# Editing a minibinder, residue by residue

The target is the protein annotated as RNA signal recognition particle 4.5S RNA.

Target sequence: MSNYIDGFMLPIPRKHLHEYKAVAEQVAEIWKEYGALAYFEYVGEDLKLEGTRSFAEVVDLQEDEVVVFGWALFSSKEVRDQANKQVPKDPRMGKLVGPLTDKSKLIFDASRMVYGGFQSLV

Starting binder: GETILERFIREARRARTRAELRAVYERFIARNDEAERRGSPDALEPSGFALGLHNYIFYALSLR

The predicted pose of the binder on its target:
């Protein structure tokens, strides 16, 4: 039995980062209730390193955005698959986002998100 | 044809309020549940279904 993660990266508008954080905290708790051993999201800070491809390039980061990099850890792919099937149906997920005063239509571009599963190597 | 996730994204882009978006999300859930119940090849893989949740959150953050 090997640990398994879902890993993801997404661009988040800087002006919405505070509200995103509040949502992400609730999301993390729900995933843990469905079997995630850990759930973390981190804001990119030092991403322009000589000699490497950039995380910002991967998500086509715009000038007013930050990169968020995160993962959920599971004890197995089977636990992860079951959680992926159940968590979206949790009634709390439909209620996560509170009222916003921003009248923008679509600020986030979901097509720039990367998301996938990774089996343990070490 | 249009996948269950592609249909959700198309409908979510037209939502103008969080209430409209929530209705779109509930239909996405219901369509995938029905596809799974029937054993349809249209049913999303687990990570595709979870990706629908992440899309819902991002679209909802863009609305009032």

All structures and binding outcomes here are computed predictions, and none has been measured.

## Trial 1: R22D

Binder Arg22 lies in helix 2, and its partners are unknown because the starting design cannot be placed reliably on the target. R22D is computed to be favorable and sets the baseline, the design on which the next edit is made. Asp22 makes no consistent contact, so contacts do not explain the gain, though removing a positive charge near target Lys95 may help.

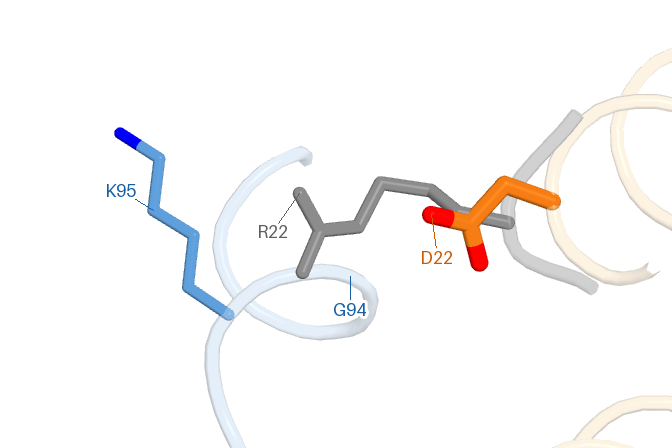
R22D beside target Gly94 and Lys95, with the old side chain gray, the new one orange and target residues blue. Dashes in these pictures mark polar contacts in a single prediction; the text follows the consensus of the predictions, so the two can differ.

## Trial 2: I29W and R64F

Binder Ile29, in helix 2, rests against target Lys89, while the binder's terminal Arg64 touches target Leu100 and hydrogen-bonds to the Ser104 backbone. Making both aromatic is computed to be unfavorable, and the baseline stands. The variant has no dependable placement. The rings may fit poorly, but neither can be blamed alone.

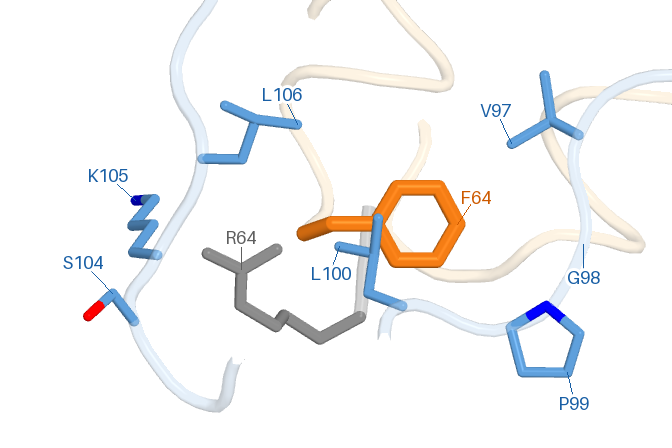
R64F, overlaid on the earlier design's pose, near target Leu100 and Ser104.

## Trial 3: H54Y and N55L

In helix 3, binder His54 touches target Met113 and Tyr115, hydrogen-bonding to the latter, and binder Asn55 touches target Ala110. The pair of edits is computed to be favorable, and both are kept.

Tyr54 lies against target Phe8, Val27, Trp31 and Tyr115 and hydrogen-bonds to Trp31 and Tyr39. Leu55 meets target Phe108, Ala110 and Met113. A larger ring and a nonpolar neighbor probably suit this mostly hydrophobic surface, though the trial cannot divide the credit.

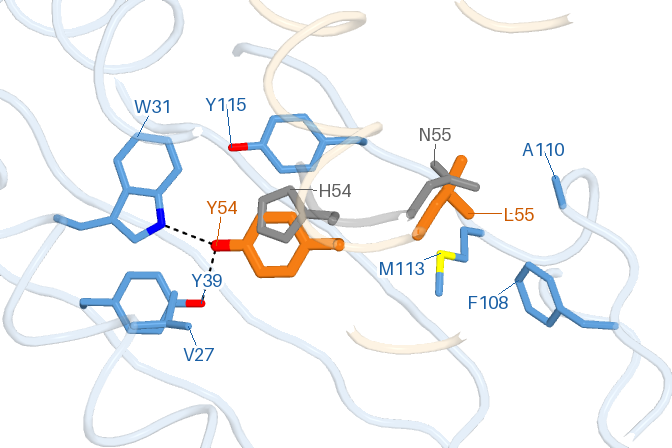
H54Y and N55L among target Trp31, Tyr39, Phe108, Ala110 and Met113.

## Trial 4: R18L

Binder Arg18, in helix 2, hydrogen-bonds to the target backbone at Gly94, Val97 and Gly98 and leans on Val97 and Leu100. Leucine here is computed to be strongly unfavorable and is dropped. Leu18 only grazes target Gly98. The likely problem is that leucine is shorter and its side chain cannot donate hydrogen bonds to backbone carbonyls.

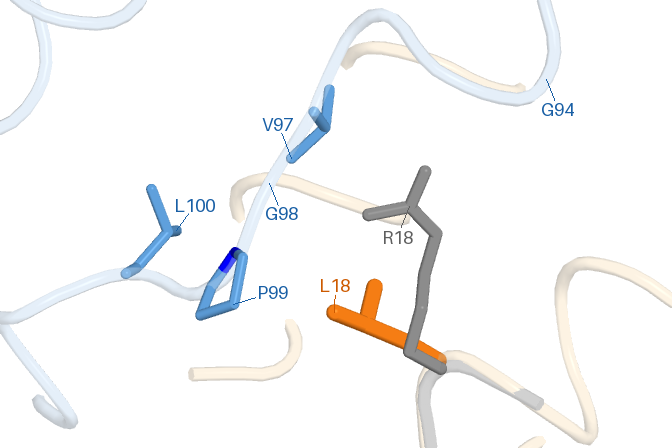
R18L beside target Gly94, Val97, Gly98 and Leu100.

## Trial 5: D22Q, F49M and Y59M

Binder Asp22 has no regular partner. In helix 3, binder Phe49 covers target Lys85, Pro88 and Lys89, and binder Tyr59 touches target Phe108. Together the edits are computed to be favorable, and all enter the baseline.

Gln22 reaches target Gly94 and hydrogen-bonds to its backbone. Met49 retains target Pro88 and Lys89, and Met59 retains Phe108. Salt bridges also form from binder Arg18 to target Glu19 and from binder Glu36 to target Lys89, while Arg18 gives up its bond to Gly94. The new polar contacts may account for the gain, but no edit is isolated.

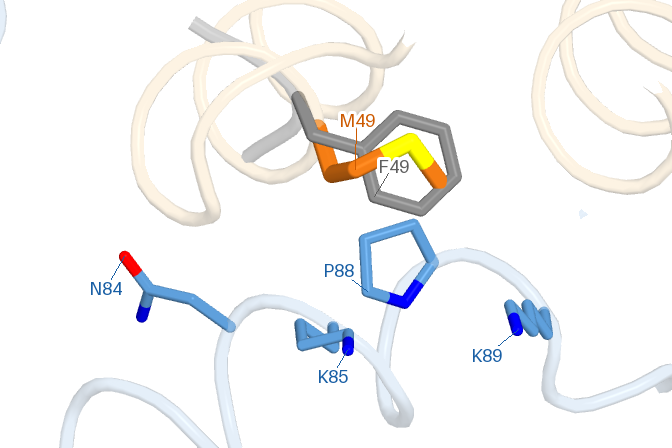
F49M near target Lys85, Pro88 and Lys89.

## Trial 6: Q22N

This edit shortens binder Gln22, which hydrogen-bonds to the backbone of target Gly94. It is computed to be unfavorable, so glutamine stays. Asn22 makes only a glancing contact with Gly94, which suggests that the amide needs the extra methylene to reach its partner.

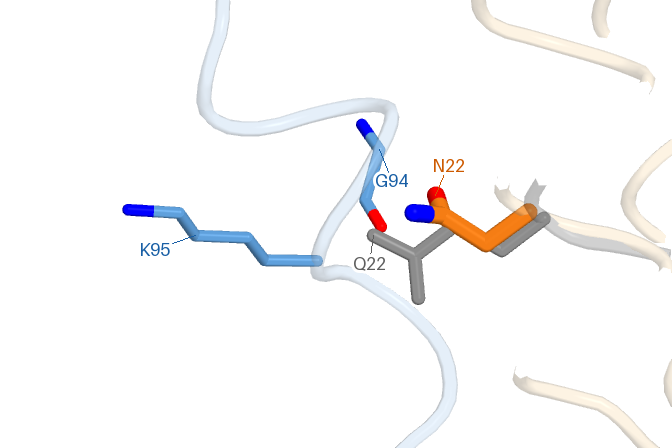
Q22N next to target Gly94 and Lys95.

## Trial 7: I29V

Binder Ile29 now spans target Pro88 and Lys89. Trimming it to valine is computed to be unfavorable, leaving the baseline unchanged. Val29 keeps Lys89 but loses Pro88, so isoleucine's additional carbon probably fills useful space against the proline ring.

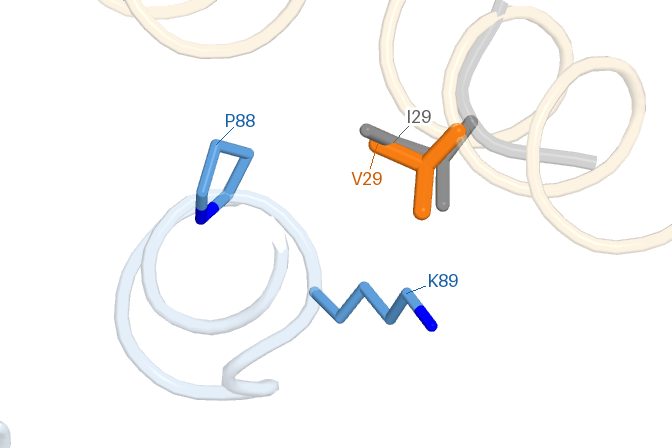
I29V beside target Pro88 and Lys89.

## Trial 8: R18Y, Y54H and Y56R

Binder Arg18 pairs with target Glu19 and bonds to the Gly98 backbone. In helix 3, binder Tyr54 hydrogen-bonds to target Trp31 and Tyr39, and binder Tyr56 to the backbone of target Gly94. The combination is computed to be strongly unfavorable and is discarded.

Tyr18 bonds to the target backbone at Gly94 and Val97 but has no charge for the salt bridge. His54 loses Trp31 and Tyr39, and Arg56 merely brushes target Met93 and Gly94. These losses plausibly add up, in unknown proportions.

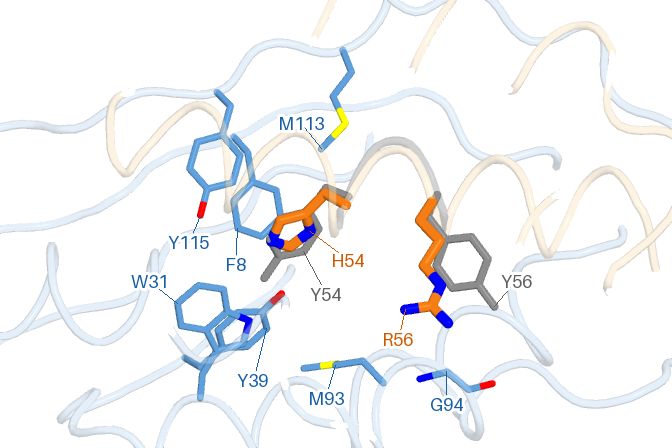
Y54H and Y56R with target Trp31, Tyr39, Met93 and Gly94.

## Trial 9: R13E and S62R

Binder Arg13, in helix 1, skims target Phe108. Binder Ser62, in the final loop, lightly contacts target Pro13, Lys105, Leu106 and Ile107. These edits are computed to be highly unfavorable, and neither is kept.

Glu13 settles against Phe108. Arg62 forms a salt bridge with target Glu65 but also sits near target Arg112, and binder Leu63 loses target Leu106. Repulsion between the arginines may outweigh the bridge, although R13E could also be responsible.

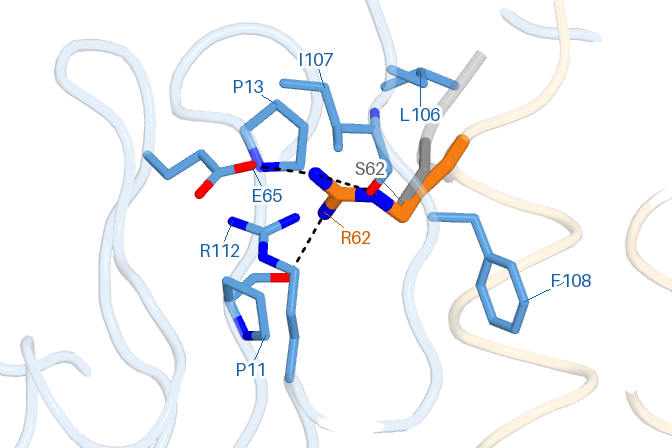
S62R among target Glu65, Leu106 and Arg112.

## Trial 10: L63V

In the final loop, binder Leu63 touches target Leu100, Ser104 and Leu106. The smaller valine is computed to be favorable and joins the baseline. Val63 keeps Leu100 and Ser104 and trades Leu106 for target His16. Binder Leu21 picks up Leu106, and target Phe108 gains binder Ser62 while losing binder Leu55. A compact side chain may let the loop seat better.

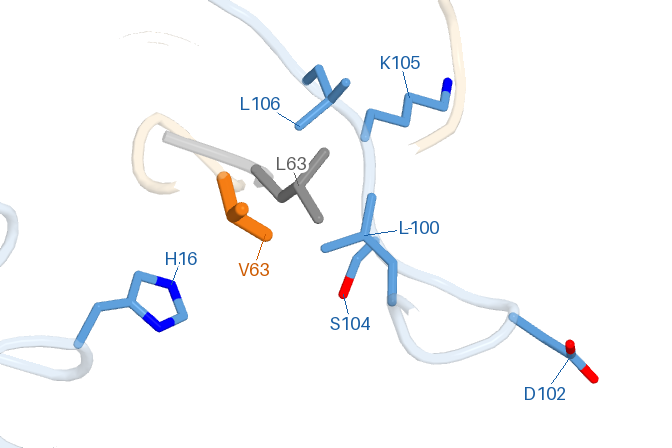
L63V near target His16, Leu100, Ser104 and Leu106.

## Trial 11: R64M

Binder Arg64 now lies along target Ile107, and its backbone hydrogen-bonds to that of target Lys105. Methionine is computed to be unfavorable, so arginine remains. Met64 holds no lasting contact, and binder Val63 loses target His16 and Ser104. Methionine has the same backbone groups, so the arginine side chain presumably helps hold the tail where that bond can form.

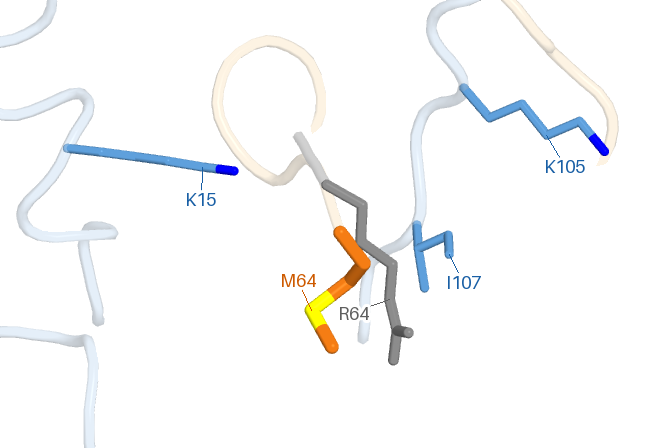
R64M with target Lys15, Lys105 and Ile107.

## Trial 12: Y54R

Binder Tyr54 nestles among target Phe8, Trp31, Met113 and Tyr115, with hydrogen bonds to Trp31 and Tyr39. Y54R is computed to be unfavorable and is not adopted. Arg54 keeps most of these partners, including the bond to Tyr39, but loses Trp31 entirely. A flexible, charged side chain seems a poorer match for this aromatic pocket.

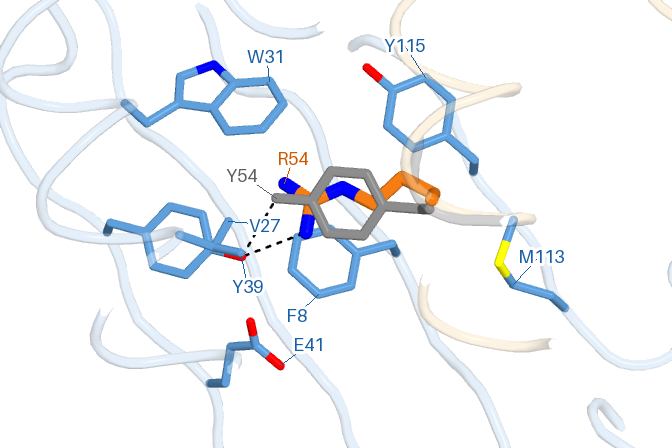
Y54R among target Phe8, Trp31, Tyr39 and Tyr115.

## Trial 13: L55S

Binder Leu55 sits against target Ala110 and Met113. Serine is computed to be unfavorable by a wide margin, and the baseline keeps leucine. Ser55 scarcely reaches Met113, and binder Arg18 loses its bond to target Gly98. A small polar side chain probably leaves the hydrophobic patch uncovered.

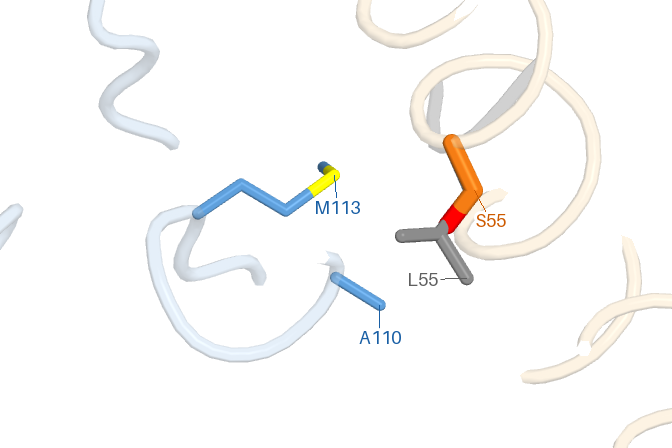
L55S beside target Ala110 and Met113.

## Trial 14: A50G

Binder Ala50, in helix 3, touches target Trp31, Asn84 and Tyr115. Removing its methyl group is computed to be roughly neutral, and alanine is retained. Gly50 loses that packing, but its backbone hydrogen-bonds to Asn84, so the effects may offset each other.

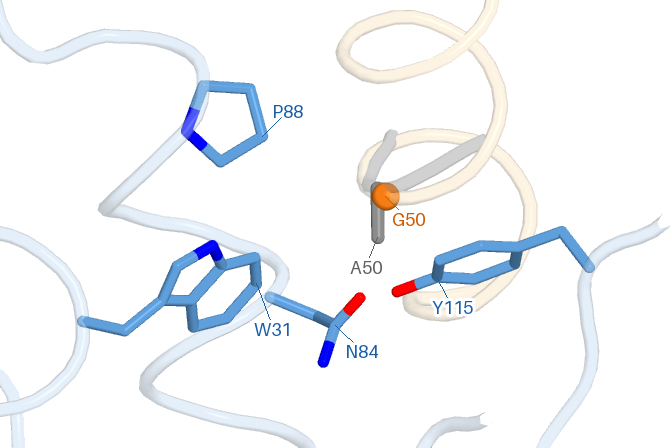
A50G near target Trp31, Asn84 and Tyr115.

## Trial 15: Y54K

Lysine replaces binder Tyr54, the hydrogen-bond partner of target Trp31 and Tyr39. The change is computed to be unfavorable and is set aside. Lys54 bonds to target Tyr20 and Tyr39 and forms a salt bridge with Glu41, but loses Trp31. The added polar contacts apparently do not repay losing the ring and drawing a charge out of water.

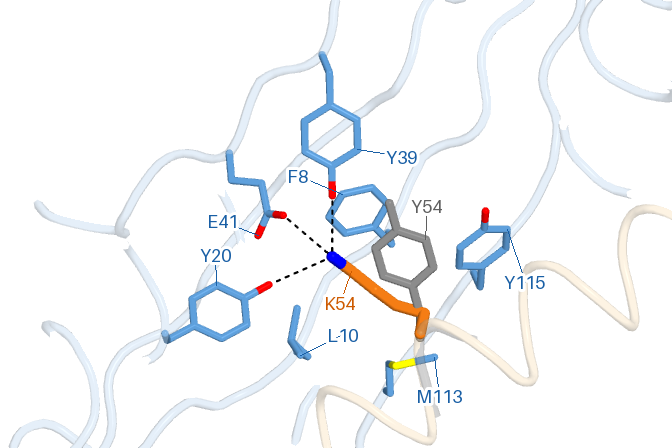
Y54K among target Tyr20, Tyr39 and Glu41.

## Trial 16: Y54F

This edit removes only the hydroxyl through which binder Tyr54 bonds to target Trp31 and Tyr39. It is computed to be unfavorable, so tyrosine stays. Phe54 still contacts target Phe8, Trp31, Tyr39, Met113 and Tyr115, but makes neither hydrogen bond. The pocket appears to prefer ring and hydroxyl together, which histidine, arginine and lysine also cannot offer.

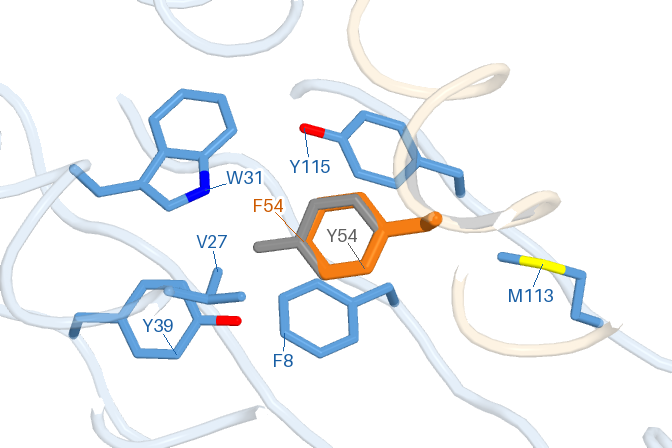
Y54F among target Phe8, Trp31, Tyr39 and Tyr115.

## What this target wants from a binder

The best design is the baseline from trial 10, carrying R22Q (by way of Asp22), F49M, H54Y, N55L, Y59M and L63V. It is computed to be far more favorable than the start, and its interface is confidently predicted.

Final binder: GETILERFIREARRARTRAELQAVYERFIARNDEAERRGSPDALEPSGMALGLYLYIFMALSVR

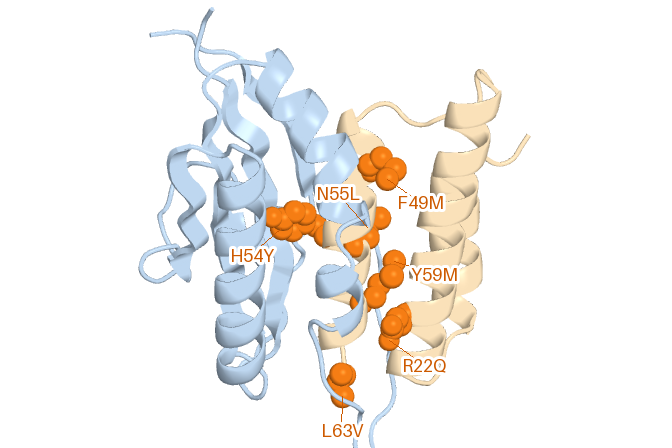
The final complex, with the target pale blue, the binder pale orange and side chains that differ from the start as orange spheres.

The predictions favor a mostly hydrophobic face on binder helix 3. Tyrosine at 54 supplies both packing and hydrogen bonds in the pocket around target Trp31 and Tyr39, and leucine at 55 covers target Ala110 and Met113. Binder position 50 accepts alanine or glycine.

On helix 2, they favor side chains with enough reach: arginine at 18 for target Glu19 and the Gly98 backbone, glutamine at 22 for the Gly94 backbone, and isoleucine at 29 for Pro88 and Lys89. The binder's tail fares best with a compact valine at 63 and arginine at 64.

The single edits with the largest predicted cost are leucine at 18 and serine at 55. The predictions also argue against shortening residue 22 or 29, placing methionine at 64, and exchanging Tyr54 for phenylalanine or a positively charged residue, even one that gains a salt bridge. Arginine at 56 or 62 is suspect too, but each is tested only alongside other edits.